# Side-chain recognition between a minibinder and a PNPLA domain

The target was a PNPLA domain-containing protein from Pseudomonadota.

Target sequence: MRRSLPVELIEETELPLHIVTTNLLTGAEELLSSGNVEQALLASAAIPLVFPTVQIGGKFLIDGGVASNTPIASAVVLGATRVIVVPTGFGCACTIPPKGLVALALHTLNLMSMRQLVRDIELYSPRAAIHVVPPLCPLDTSVFDFNQTDQLLQRAYQSTQTWIEEDGLFSVGVPHTLQEHTHHFG

Starting binder sequence: MTLILKYRLRRNGEEVTTFLIIMGFPGEVVNLLLSVEDGEEKVKPVSVDLSDHEEVIKFIASPRN

Modelled complex:
């Protein structure tokens, strides 16, 4: 399972890496810059109600998207003059309410994360050049359809290739796809 | 999952401190690779499944690989 991992620790990566988590008890953002990389990834991906909370160093950690601060604020504090955001996997054109408690919870977190991202792009655009890779749109909110995984990978690849070819990295601000979705839900 | 990577890149011969922020939910896809060749920025599309932590670790360990 871990037969050929290139690193075991966060600090062993070639470039400075922060894995973003949320402290379950305080709501604070916790940036993990050292320690076991697999444990840190598990913590950063630990969506409440979906995955177990991960305990690291006496702290109970959950998905980093739950904290009120977005990683854009952290990047600016850390000295960024240019930020490239890859907001992967957001559903953008939900026309039917998600069925089931887990699907509804994931949809709600997605909506909250998307609104936070839009607000932070606007708030921090005077401080840094912020480029956002547009998320796939339209996208069904069903994240558990395993027949779509390869198709989603191919769609995402092609969408990004097009964005690069259209000089997307010279464009700043909230992409059109996020404005439509924030607009309709908010 | 949210990841912050710090790059020291050149753009038109000038050094730019760039942060790459990847954010998404489990089962979602990262679709951008920012790499450095000879100190210059190169941008490529990629597809990395965020639920496959081995693949994520390979991606974050070395952007030249």
């Amino acid at each position: 399972m871990r037969r050929s991992l290139p690193v075991e620790l966060i600090e062993e990566t070639e470039l400075p890496l922060h894995i973003v988590t949320t402290n379950l008890l305080t709501g604070a953002e916790e940036l993990l810059s050292s320690g076991n990389v697999e444990q840190a990834l598990l913590a950063s991906a630990a969506i409440p109600l979906v995955f177990p909370t991960v305990q690291i160093g006496g702290k109970f950690l959950i998905d980093g998207g739950v904290a009120s601060n977005t990683p854009i604020a952290s990047a600016v504090v850390l000295g960024a003059t240019r930020v490239i955001v890859v907001p992967t996997g957001f559903g953008c054109a939900c026309t039917i309410p998600p069925k089931g408690l887990v699907a509804l919870a994931l949809h709600t977190l997605n909506l909250m994360s998307m609104r936070q991202l839009v607000r932070d792009i606007e708030l921090y655009s005077p401080r840094a050049a912020i480029h956002v890779v547009p998320p796939l749109c339209p996208l069904d909110t069903s994240v558990f359809d395993f027949n779509q995984t390869d198709q989603l990978l191919q769609r995402a690849y092609q969408s990004t290739q097009t964005w690069i070819e259209e000089d997307g990295l010279f464009s700043v601000g909230v992409p059109h796809t996020l404005q439509e979705h924030t607009h309709h839900f908010g | 999952m949210t990841l912050i990577l710090k790059y020291r890149l050149r753009r038109n011969g000038e050094e730019v401190t760039t942060f790459l922020i990847i954010m998404g939910f489990p089962g979602e896809v990262v679709n951008l690779l920012l790499s450095v060749e000879d100190g210059e920025e190169k941008v490529k599309p990629v597809s990395v499944d965020l639920s496959d932590h081995e693949e994520v670790i390979k991606f974050i360990a070395s952007p030249r690989n």

All structures and effects on binding were computed predictions, not measurements.

## The paired strands and their flanks

When I4L, P45L and P63L were modeled together in the starting binder, the complex was stabilized. In the binder's first strand, Leu4 kept the backbone pairing with target His18 but exchanged Val20 for Ser74 and Ala75. Binder Leu45 and Leu63 met the same partners as the prolines they replaced. No substitution could be credited alone, and all three were carried forward in the reference, the best design so far.

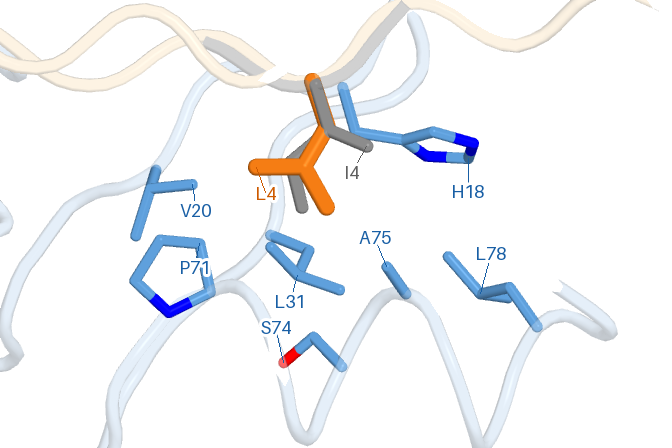
I4L near target His18, Val20, Ser74 and Ala75, with the old side chain gray, the new one orange and target residues blue. Here and below, any dashes link polar atoms that lie close in one sampled model; the text goes by what most predictions agree on, which may be fewer bonds.

The modeled complex suggested that F19W, I57T and A61I loosened binding relative to the reference. Second-strand Trp19 added target His18, and helical Ile61 kept alanine's partners. Thr57, also in the helix, lost target Val37, Glu38 and Leu41, so reduced nonpolar packing was a plausible cause.

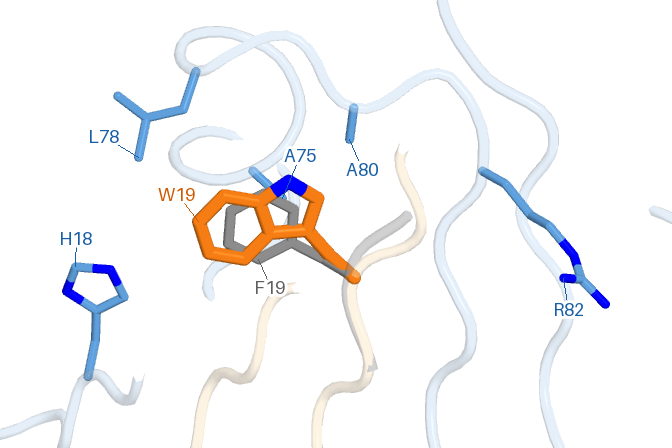
F19W beside target His18, Ala75, Leu78 and Ala80.

Introducing L3F and E28Q left predicted affinity about the same, and neither was kept. First-strand Phe3 reached target Leu17 as well as Ile19, while third-strand Gln28 retained the hydrogen bond to target Thr88 but lost that to the Gly89 backbone.

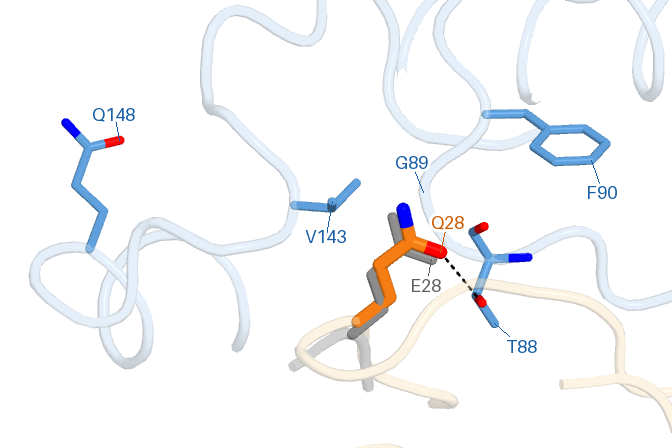
E28Q beside target Thr88 and Gly89.

With L5E and T18F, the binder was predicted to bind far less avidly. First-strand Glu5 placed a carboxylate against nonpolar target Leu17, and second-strand Phe18 lost threonine's hydrogen bond to target Arg82. Either could have been costly.

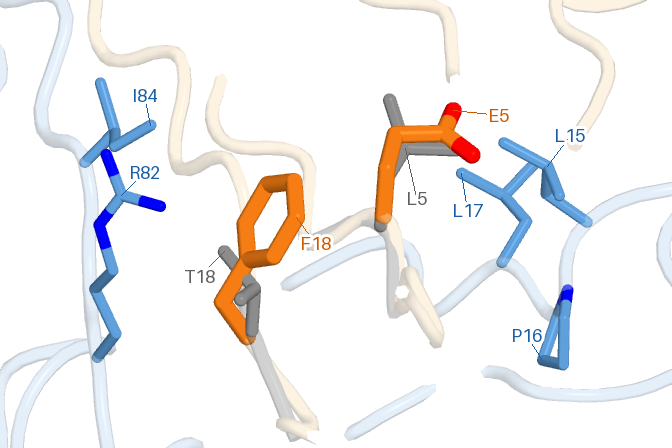
T18F and L5E with target Leu17, Arg82 and Ile84.

The mutant carrying M1Y, M23S and G27L bound far worse in the prediction. Binder Tyr1 lost methionine's backbone hydrogen bonds to target Ser44 and Asp63. Second-strand Ser23 hydrogen-bonded to target Asn69 and Thr88 but lost backbone pairing with the latter. New packing of loop residue Leu27 against target Val143 through Phe146 apparently could not compensate.

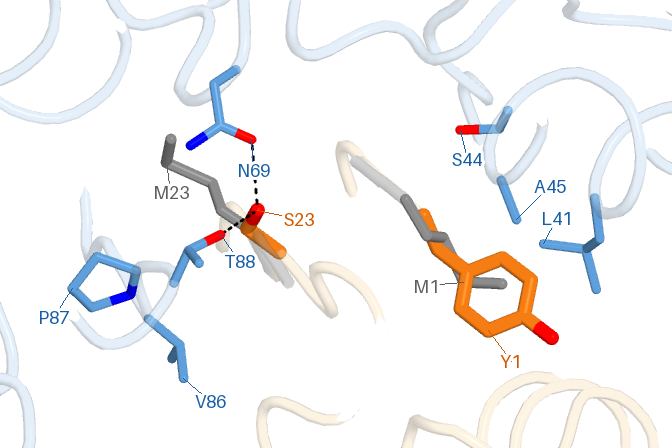
M23S and M1Y with target Leu41, Ser44, Asn69 and Thr88.

## The outer strands, loop and helix

When L45P, K58E and F59Y were modeled, the complex was essentially unaffected, and the reference stood. Restored fourth-strand Pro45 met target Tyr157, Thr160, Gln161 and Ile164, as leucine had. In the binder's helix, Glu58 gained a salt bridge to target Arg3, while position 59 still made no lasting contact. Leu45 thus seemed dispensable, unless the accompanying substitutions masked its loss.

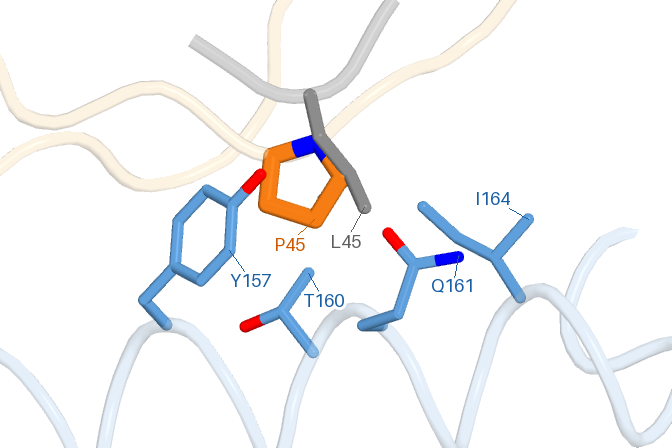
L45P against target Tyr157, Thr160, Gln161 and Ile164.

Modeling suggested that P26Y and E28Q did not appreciably change binding. In the binder's loop, Tyr26 kept target Phe51 but lost Ile47 and Phe146, while Gln28 left target Thr88 and Gly89 for Leu153. New contacts made by binder Phe25 may have offset these losses. Neither substitution was retained.

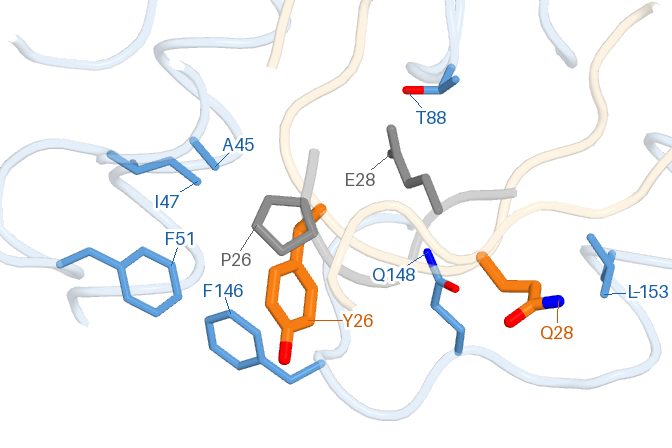
P26Y and E28Q with target Ile47, Phe51, Thr88 and Leu153.

Introducing V46L and I60D sharply lowered predicted affinity. Fourth-strand Val46 had only grazed the target, and leucine found no steady partner. Helical Ile60 had rested against target Thr13 and Leu17, whereas aspartate lay against Leu15 and hydrogen-bonded to the Glu14 and Leu15 backbone. Those bonds probably did not repay the cost of desolvating a charge among leucines.

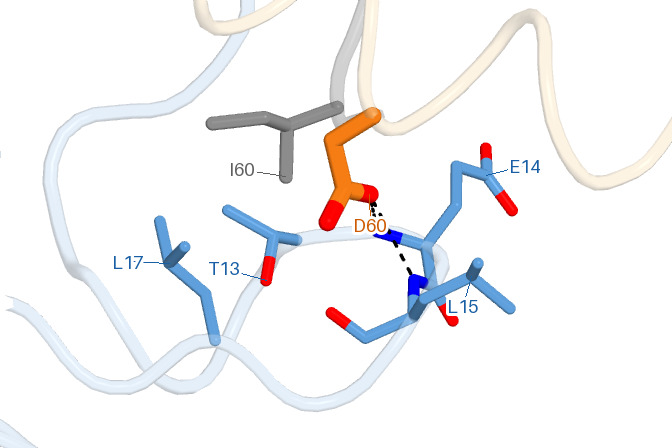
I60D near target Thr13, Glu14, Leu15 and Leu17.

## Nonpolar side chains on the first two strands

With K6V, F19D and V43L, the binder was expected to bind much less avidly. Binder Val6 and Leu43 preserved the contacts with target Pro16 and Ile164, respectively. Asp19 kept its strand pairing but lost target Leu78 and put a charge beside Ala75 and Ala80, making it the likeliest cause.

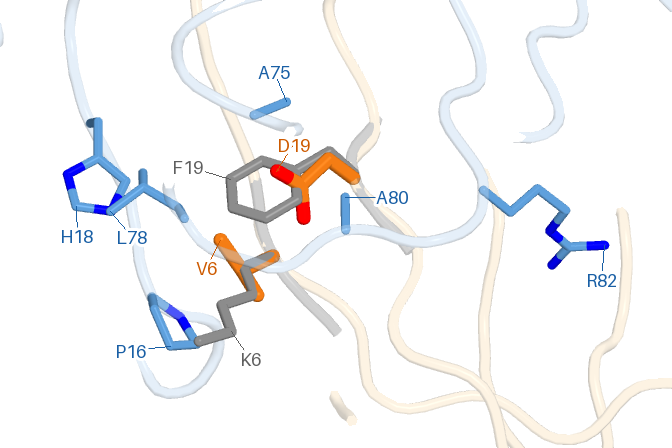
F19D and K6V with target Pro16, Ala75, Leu78 and Ala80.

The mutant combining T2I and L5I was predicted to bind better and became the reference. Binder Ile2 kept the backbone bonds to target Val20 and Ser44 and traded Pro71 for Gly64, while binder Ile5 shifted from target Leu17 to Leu15. Isoleucine favors strands and may have suited Val20 better than a polar threonine, although the two substitutions were not separated.

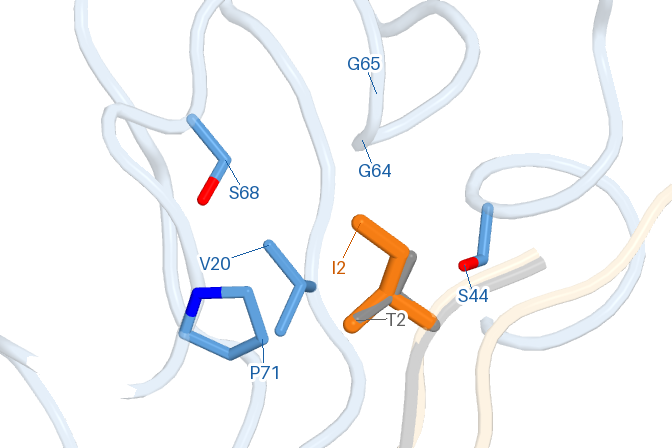
T2I among target Val20, Ser44, Gly64 and Pro71.

When F19I and R64K were modeled, the complex was destabilized. Ile19 met target Ala75, Leu78 and Ala80 as phenylalanine had, and Lys64, in the binder's tail, stayed against target Glu14. These unchanged partners did not explain the result, though binder Arg11 lost its hydrogen bond to the target Leu169 backbone.

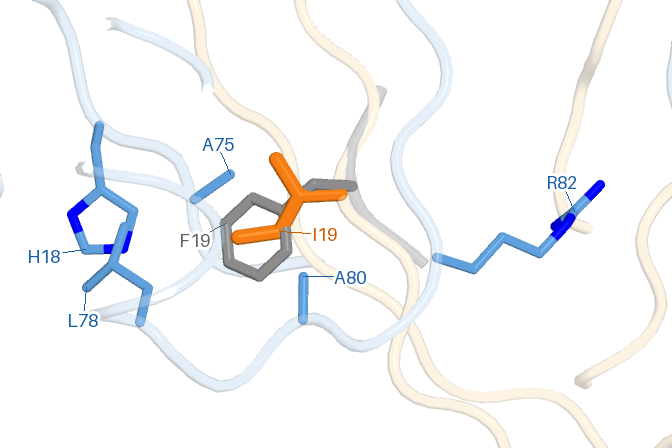
F19I beside target Ala75, Leu78 and Ala80.

The modeled complex indicated that F19I with I60L loosened binding. Ile19 again kept its partners, while helical Leu60 held target Leu17 but lost Thr13. The recurrence of F19I suggested that isoleucine filled its site less well than an aromatic ring.

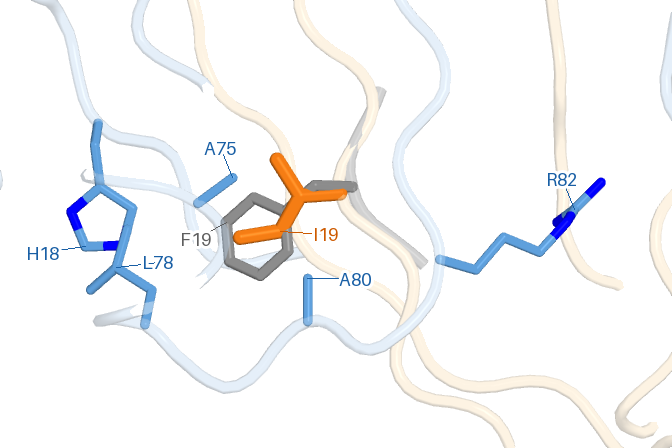
F19I with target His18, Ala75 and Leu78.

Introducing F19I and S47P lowered computed affinity. Position 19 kept its neighbors, but fourth-strand Pro47 gave up serine's packing against target Leu153 and Tyr157 and its backbone hydrogen bond to Tyr157. Proline's rigid ring and missing amide hydrogen may both have mattered.

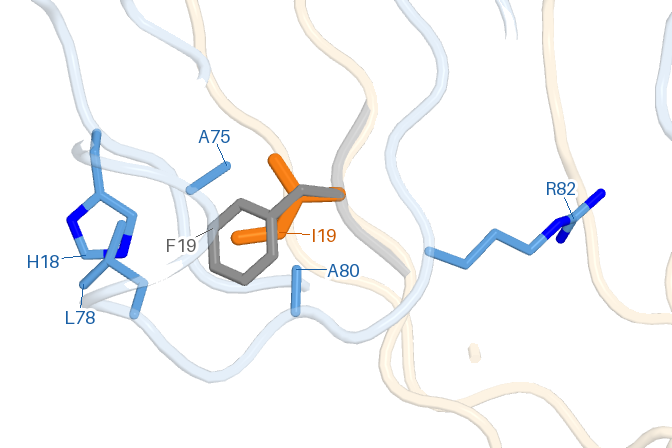
F19I near target Leu78, Ala80 and Arg82.

## The second strand and the interface margins

With F19I and E28P, the binder was predicted to bind much as before, so the reference remained. Ile19 retained the usual contacts, and third-strand Pro28 touched target Thr149 in addition to glutamate's partner, Leu153. Proline may have offset a cost of Ile19, but it was never examined alone.

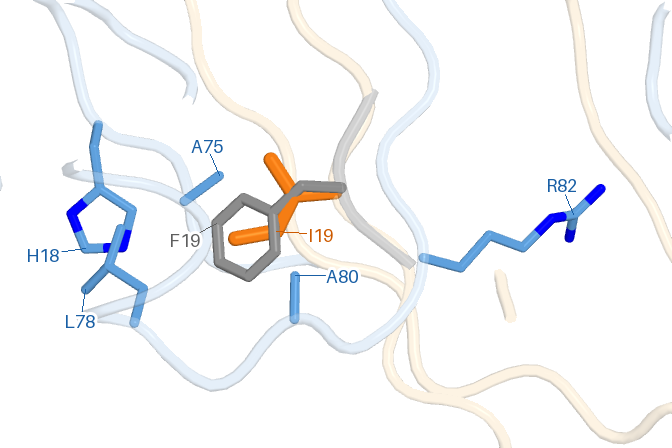
F19I among target His18, Ala75 and Ala80.

The mutant carrying S47P and I60L bound worse in the model. Binder Pro47 lost target Tyr157 and only brushed Leu153, while binder Leu60 again lost target Thr13. Both had previously accompanied F19I, so those earlier declines could not be assigned to position 19 alone.

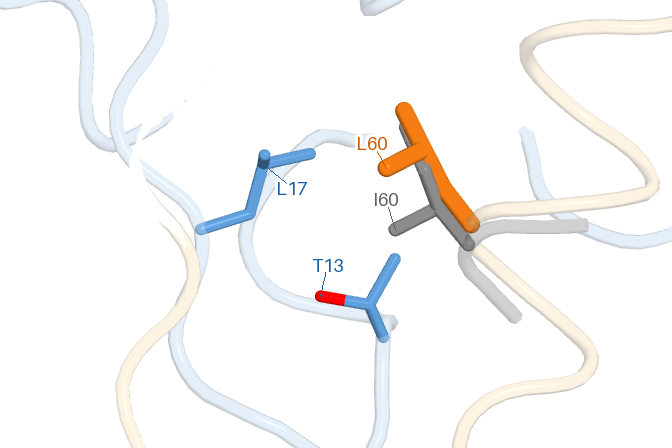
I60L beside target Thr13 and Leu17.

When Y7R and E41Y were modeled, the complex was strongly destabilized. Fourth-strand Tyr41 replaced the salt bridge to target Arg82 with a hydrogen bond and packing. First-strand Arg7 stayed against target Leu15, bringing charge to a nonpolar contact. Either the lost ion pair or the new charge could have been responsible.

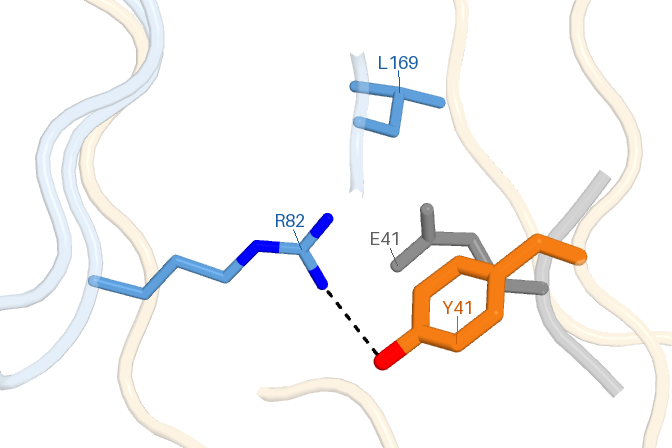
E41Y with target Arg82 and Leu169.

The modeled complex suggested that F19I, E28P and I60L together left binding about unchanged. Binder Ile19 kept its partners, Leu60 lost target Thr13, and Pro28 scarcely reached target Leu153. Because F19I with I60L had fared worse, proline appeared to compensate, perhaps through backbone conformation, since its contacts offered no explanation. The reference was retained.

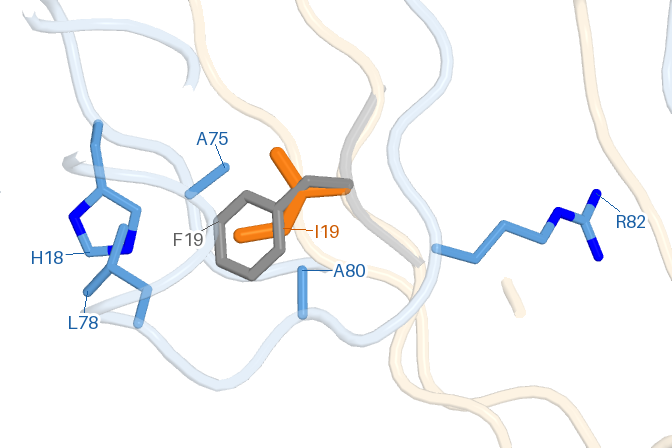
F19I alongside target Ala75, Leu78 and Arg82.

Introducing V16I, F19I and R64K reduced predicted affinity. Second-strand Ile16 lay against target Arg82 as valine had, and binder Ile19 and Lys64 also kept their partners, leaving no clear local cause. The extra bulk at position 16 did not rescue the F19I and R64K pair.

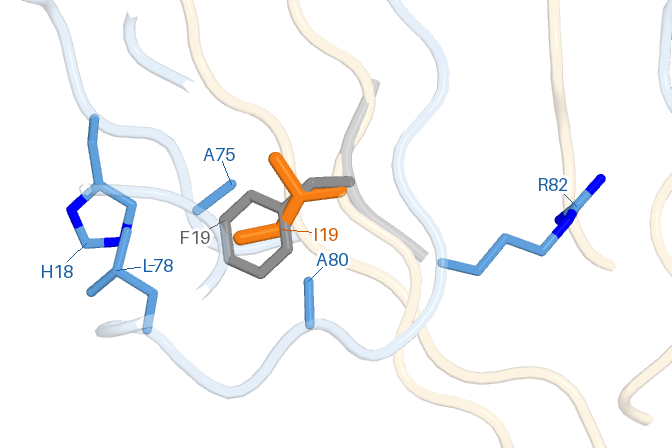
F19I with target His18, Leu78 and Ala80.

## The assembled interface

The best design carried T2I, I4L, L5I, P45L and P63L. It was predicted to bind far better than the starting binder, with a confidently modeled interface.

Final binder sequence: MILLIKYRLRRNGEEVTTFLIIMGFPGEVVNLLLSVEDGEEKVKLVSVDLSDHEEVIKFIASLRN

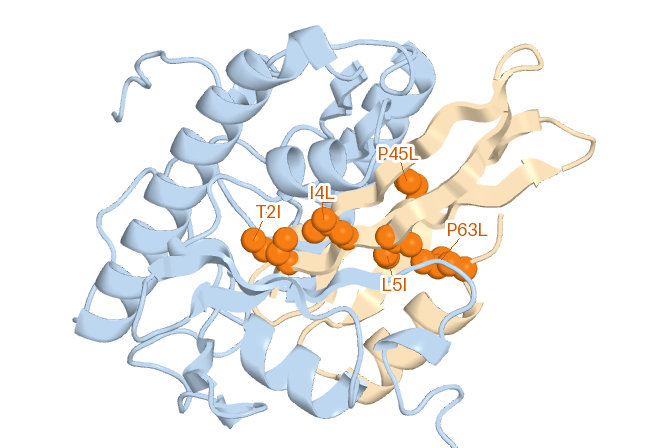
The final complex, with the target pale blue, the binder pale orange and side chains that differ from the start as orange spheres.

The predictions favored a binder that paired backbones with two target segments, its first strand along Pro16 to Val20 and its second along Thr81 to Val86. Nonpolar side chains accompanied this pairing: binder Met1, aliphatic residues at positions 2, 4 and 5, and Phe19 against target Ala75, Leu78 and Ala80. In the binder's helix, Ile57 and Ile60 covered target Leu41 and Leu17. The favored polar residues were binder Glu41, opposite target Arg82, and Ser47, whose backbone bonded to target Tyr157. Binder positions 26, 28 and 45 appeared more permissive.

Since substitutions always came in groups, individual penalties remained inferences. The predictions disfavored mutants that put charge at binder positions 5, 7, 19 or 60, shortened Ile57 to threonine, removed the Glu41 salt bridge, or disturbed backbone hydrogen bonds at positions 1, 23 and 47.